Shaping a minibinder for a halobacterial SRPBCC protein

The target is an SRPBCC family protein from Halobacteria, possibly a single domain of it.

Target sequence: MNTVTLSRSIDAPAETVREAMADLQAFTEAAGFDDVAVDGDEVVITNHVGLLELQLELVVTVDEPDRLVLDQRDGIFESMETRYTVTGDTESCEVTAETDFALDVAIVGAVLDATVIERQRSAELTRQLDWLQERFEDGS

Starting binder sequence: NNFDDLSDDEKREMEEIITKIFKDVYYAIDSLEDNGDLEALEKLIEALVEMALSTDNPELKKAIEIAITILVSFKKQYLN

The site combines a strand region (V49, L52, L54), loops carrying G32 and I76, and a largely helical stretch that runs from greasy I107 and V108 to polar R119 and Q120. The 80-residue binder meets it with three helices. Structures and outcomes alike come from computation, with nothing measured in an assay. Each variant mutates the baseline, the best binder so far, and is compared with it.

1. Problem: What does E33P/L53V/I68T/Q77T do to the starting binder? Solution: The modelled interface deteriorates. Proline in helix 1 removes the salt bridge to target R119, while T68 trades target V49 for L52 and L54. T77 gains hydrogen bonds to target Q120 and R127, apparently too little compensation. The baseline stays.

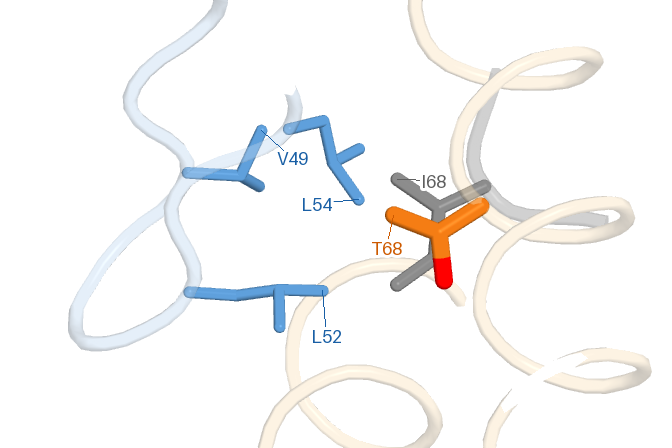
I68T beside target V49, L52 and L54, with the old side chain gray, the new one orange and target residues blue. Each close-up shows one of several predicted models, with close polar atoms joined by dashes; only those that persist from model to model count as bonds in the text.

2. Problem: How does Y26H/L53T/K62Y/I68V fare? Solution: It is predicted to impair binding. In helix 1, Y26 hydrogen-bonds to the backbone of target V111 and D113; the shorter histidine bonds only to D113. Neighboring binder F22 loses target V108 and V111, suggesting a looser grip on this greasy patch.

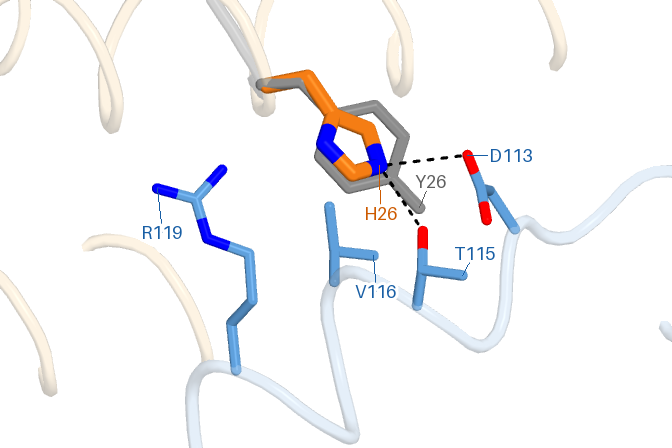
Y26H near target D113, V116 and R119, with the old binder laid onto the new pose.

3. Problem: What follows from E15H/E33D/E65K/Q77E? Solution: The set is predicted to be neutral. The salt bridge to target R119 passes from binder position 33 to E77, perhaps an even trade. K65 still lies against target L54, as either long side chain can through its carbon stem. The baseline is unchanged.

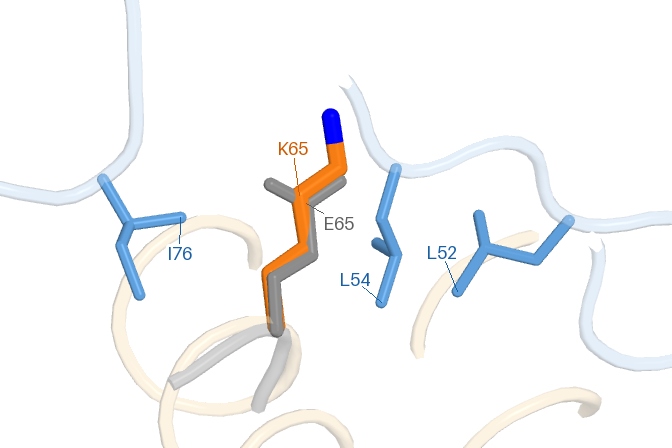
E65K beside target L52, L54 and I76.

4. Problem: What is the effect of E15S/D34N/K76R/Q77E? Solution: The modelled interface improves. In helix 3, R76 keeps lysine's hydrogen bond to the target G32 backbone and adds one to N47, as its branched, donor-rich tip allows. E77 exchanges contact with target A123 for a salt bridge to R127. Both plausibly help, though neither is isolated. All four mutations enter the baseline.

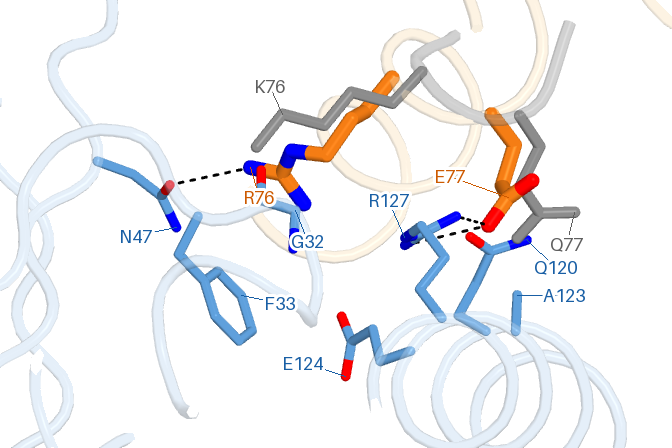
K76R and Q77E among target G32, N47, E124 and R127.

5. Problem: How does helix 3 respond to I70P/F74H? Solution: The binder is far less likely to bind, by the model, and cannot be placed reliably. In the baseline, I70 meets target I117 and F74 covers V116, R119 and Q120. Proline probably disrupts the helix, while histidine offers less hydrophobic surface.

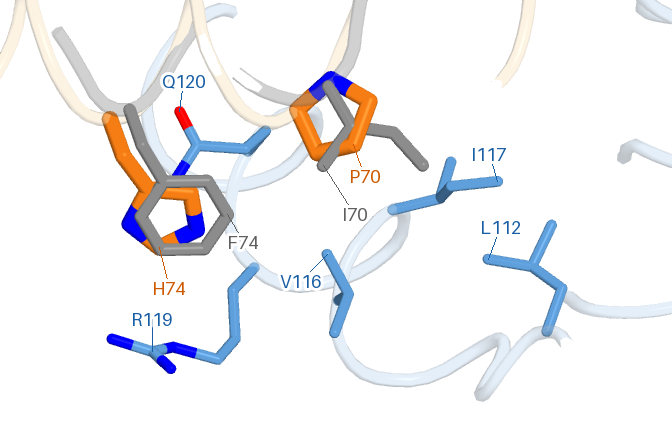
I70P and F74H near target V116, I117 and R119, with the variant laid onto the earlier design's pose.

6. Problem: What about K61R/I66S/T69D/R76K? Solution: This is computed to be unfavorable. Serine lacks isoleucine's greasy bulk and loses target V108. D69 hydrogen-bonds to target Q120 but brings negative charge near E124, and K76 gives up the bond to target N47. Each could contribute.

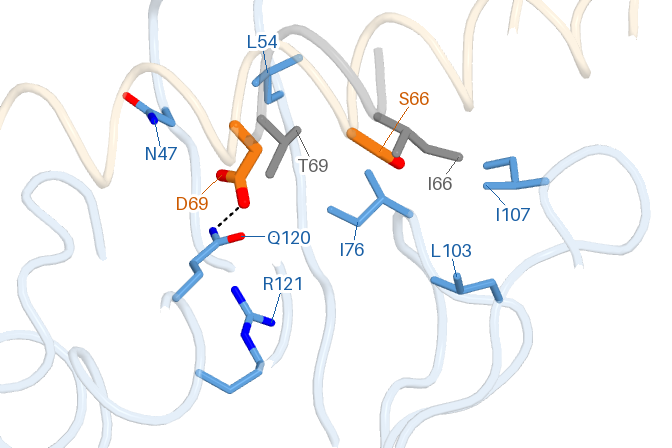
T69D and I66S near target L54, I76 and Q120.

7. Problem: Both mutations in E33D/V49A shorten a side chain; with what result? Solution: They are predicted to improve binding. D33 retains the salt bridge to target R119. In helix 2, A49 still touches target V49 and L52, and binder I45 now reaches target V49 too, so alanine may let the helix settle closer. Both are carried forward.

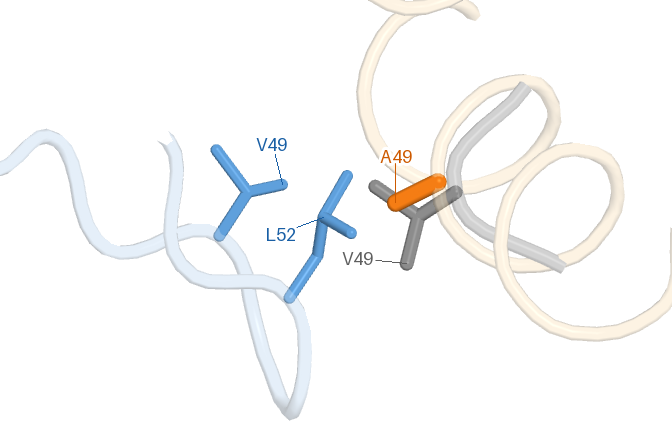
Binder V49A facing target V49 and L52.

8. Problem: How does D9E/N34K/E65K/T69S compare? Solution: The modelled interface deteriorates sharply. Binder positions 9 and 34 have no lasting target contact, and K65 keeps target L54. Lacking threonine's methyl group, S69 only grazes target I76. That is the clearest local loss, though it hardly explains so large a drop.

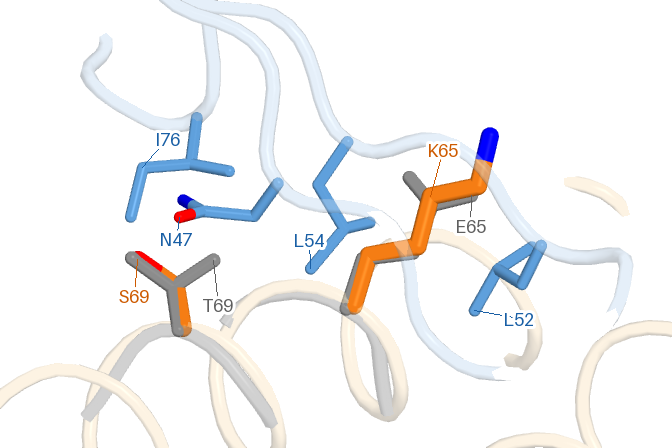
E65K and T69S beside target L52, L54 and I76.

9. Problem: What happens with Y26R/I70A? Solution: The pair is predicted to be strongly deleterious. R26 lacks tyrosine's hydrogen bonds to the backbone of target V111 and D113. A70 makes a backbone hydrogen bond to target Q120 but no longer covers V116 and I117. Two adjacent anchors seem to weaken together.

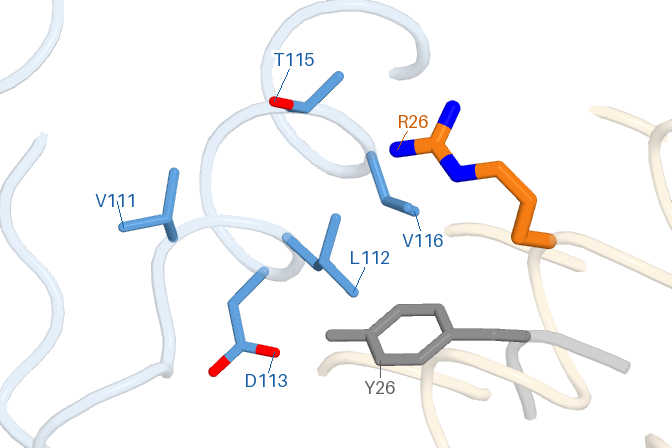
Y26R near target V111, D113, T115 and V116.

10. Problem: And if I70A comes with A49T? Solution: The model makes binding much less likely. A70 only brushes target V116, and the larger, more polar T49 scarcely meets target V49 and L52. Binder F22 also loses target V108 and V111, so the disturbance appears to reach helix 1.

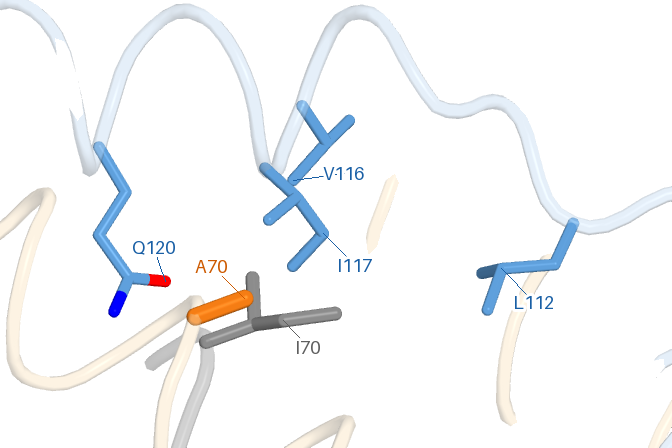
I70A near target L112, V116 and I117.

11. Problem: What does Y26R/I66L yield? Solution: It is computed to be highly unfavorable. R26 forms a salt bridge with target D113 but loses tyrosine's backbone bonds. L66 swaps target V108 for F77, and binder F22 loses target V108 and L112. A new charge pair apparently cannot offset the lost fit.

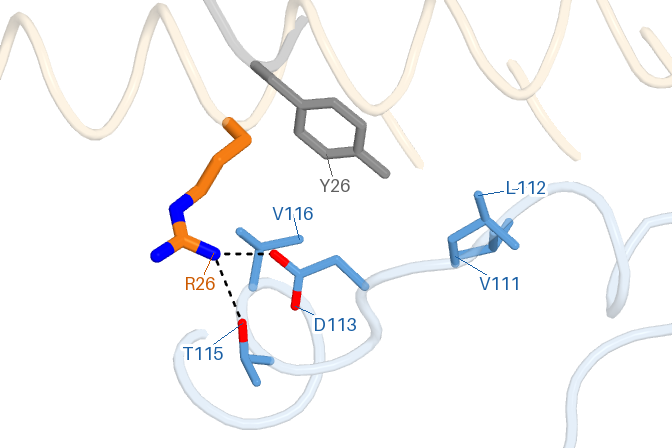
Y26R beside target D113, T115 and V116.

12. Problem: How does I18G/I45G/S73P/F74I perform? Solution: It is predicted to impair binding severely. G45 nearly loses target V49, and I74 keeps just a trace of the phenyl ring's contacts, at target R119. P73 still meets target Q120, but proline and two glycines probably destabilize the helices.

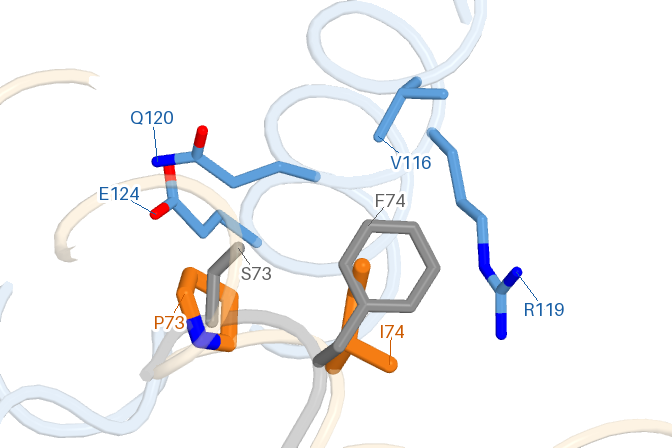
F74I and S73P near target V116, R119 and Q120.

13. Problem: What comes of D5G/D9E/E13K/A49V? Solution: The modelled interface deteriorates. Only position 49 contacts the target. Valine there still meets target V49 and L52, but binder I45 and L53 lose their respective contacts with those residues. This supports a preference for alanine, although the other mutations could matter indirectly.

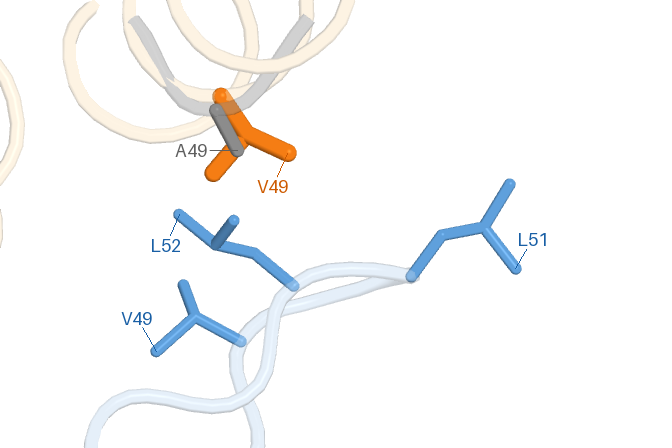
Binder A49V beside target V49, L51 and L52.

14. Problem: Where does T69I/F74V lead? Solution: The variant is less likely to bind, by the model. I69 adds target N47 and L54 to threonine's contact with I76, whereas V74 loses target V116 and Q120 and only skims R119. The missing ring is the likelier cause; isoleucine's own effect is unresolved.

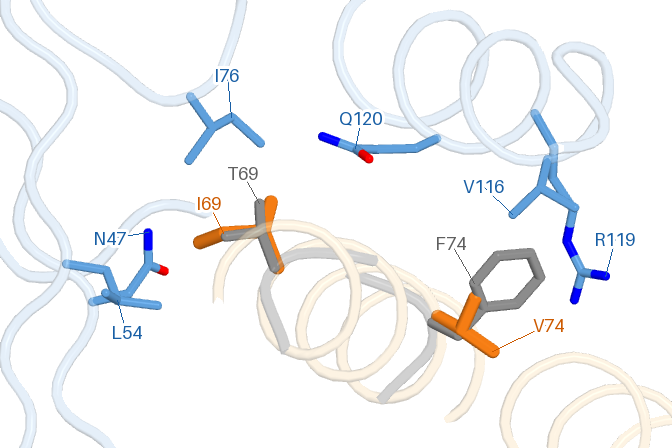
T69I and F74V with target L54, I76, V116 and R119.

15. Problem: What is the outcome of I66L/R76P? Solution: The pair is computed to be very unfavorable. L66 again misses target V108. Baseline R76 engages target G32, F33, N47 and E124, the last through a salt bridge; proline keeps none of these. Binder E77 also loses target R119 and Q120, suggesting a distorted helix end.

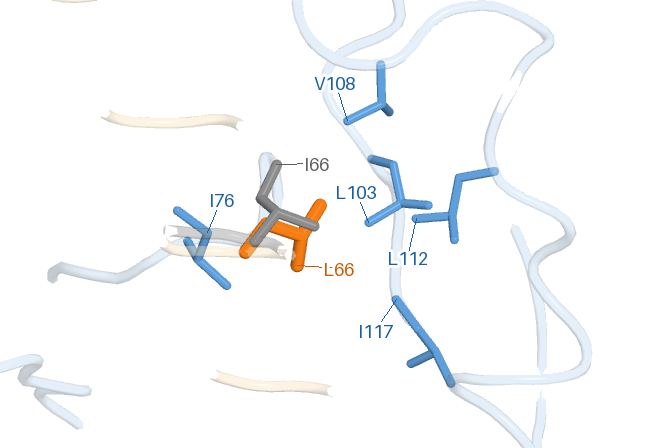
I66L among target I76, V108 and L112.

16. Problem: What does E65T/R76S change? Solution: It is predicted to be deleterious. S76 preserves the hydrogen bond to the target G32 backbone but loses F33, N47 and E124, while T65 largely withdraws from target L54. Both replacements seem too short.

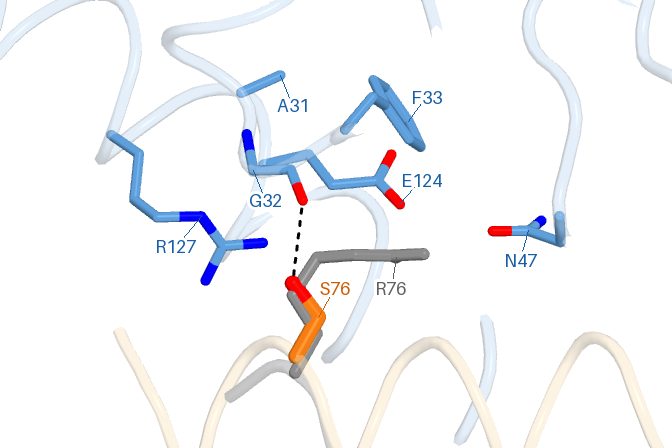
R76S near target G32, F33, N47 and E124.

17. Problem: How does the binder take A63K/F74I/R76P/N80P? Solution: The modelled interface deteriorates greatly, and the binder shifts position. P76 loses arginine's whole network, I74 retains only target V116, and P80 makes no lasting contact. K63 finds the target D104 backbone, seemingly a poor exchange.

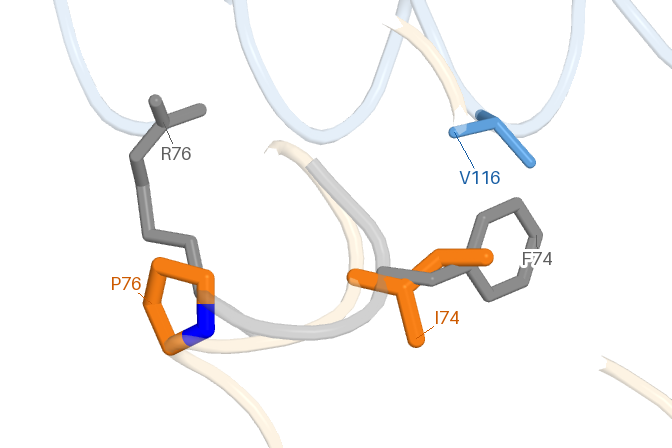
R76P and F74I with target V116, the old binder laid onto the new pose.

18. Problem: What results from Y26F/R76V? Solution: This is predicted to impair binding. F26 rests against target L112 and V116 but, without a hydroxyl, loses the backbone bonds to V111 and D113. V76 touches only target G32. Hydrophobic contact alone appears insufficient, though the two effects cannot be separated.

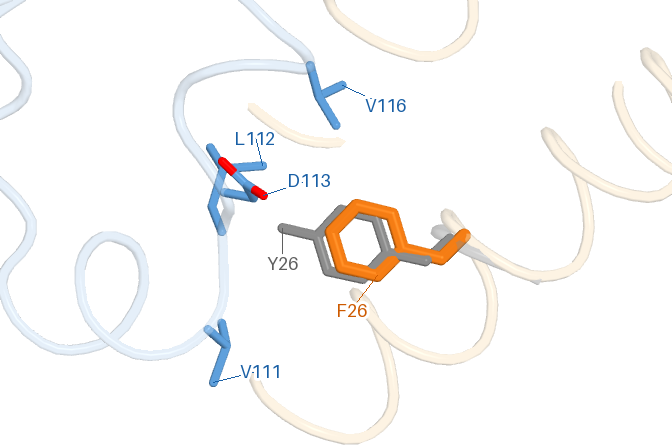
Y26F beside target V111, L112, D113 and V116.

19. Problem: What does I29V/T69S/I70V/F74H bring? Solution: Binding is far less likely, by the model. S69 leaves target I76, V70 loses target I117, and H74 gives up phenylalanine's broad contact. New hydrogen bonds from S69 to target Q120 and H74 to target R119 apparently cannot replace that packing.

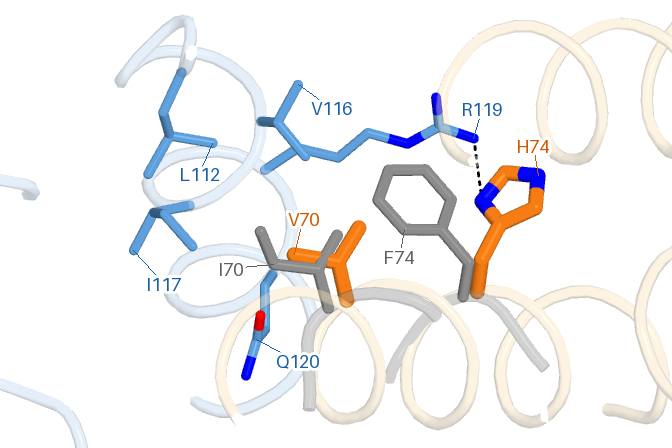
I70V and F74H near target V116, I117, R119 and Q120.

The best design overall is variant 7, carrying E15S/E33D/D34N/V49A/K76R/Q77E. It is predicted to bind far better than the starting binder, and its interface is modelled with confidence.

Final binder sequence: NNFDDLSDDEKREMSEIITKIFKDVYYAIDSLDNNGDLEALEKLIEALAEMALSTDNPELKKAIEIAITILVSFKREYLN

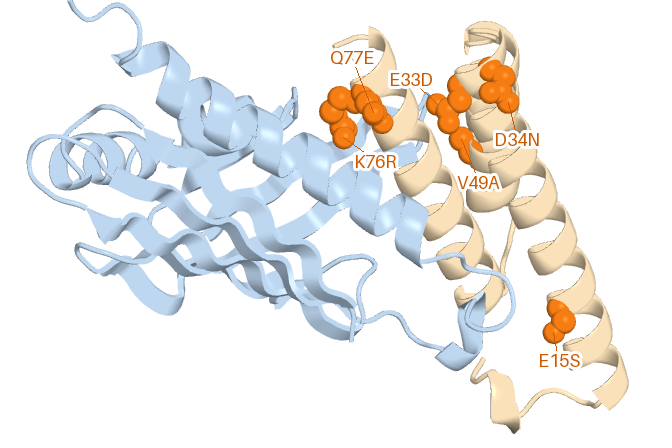
The final complex, with the target pale blue, the binder pale orange and side chains that differ from the start as orange spheres.

What does this target want? Every variant combines mutations, so preferences at single positions are inferences. The predictions favor a hydrophobic center: binder F22 over target V108, V111 and L112, I66 against target I76 and V108, I70 against target V116 and I117, and the F74 ring across target V116, R119 and Q120. Binder T69 supplies a methyl-bearing side chain beside target I76, and small A49 appears to leave I45 and L53 room to meet the target's strand region.

Around that center, the predictions favor polar groups with the right reach: binder Y26 for the backbone of target V111 and D113, R76 for target G32, N47 and E124, and acidic D33 and E77 for target R119. They disfavor prolines or glycines in the contacting helices, smaller or more polar side chains at binder positions 66, 70 and 74, serine or aspartate at 69, and trading a close hydrophobic fit for a stray hydrogen bond or salt bridge.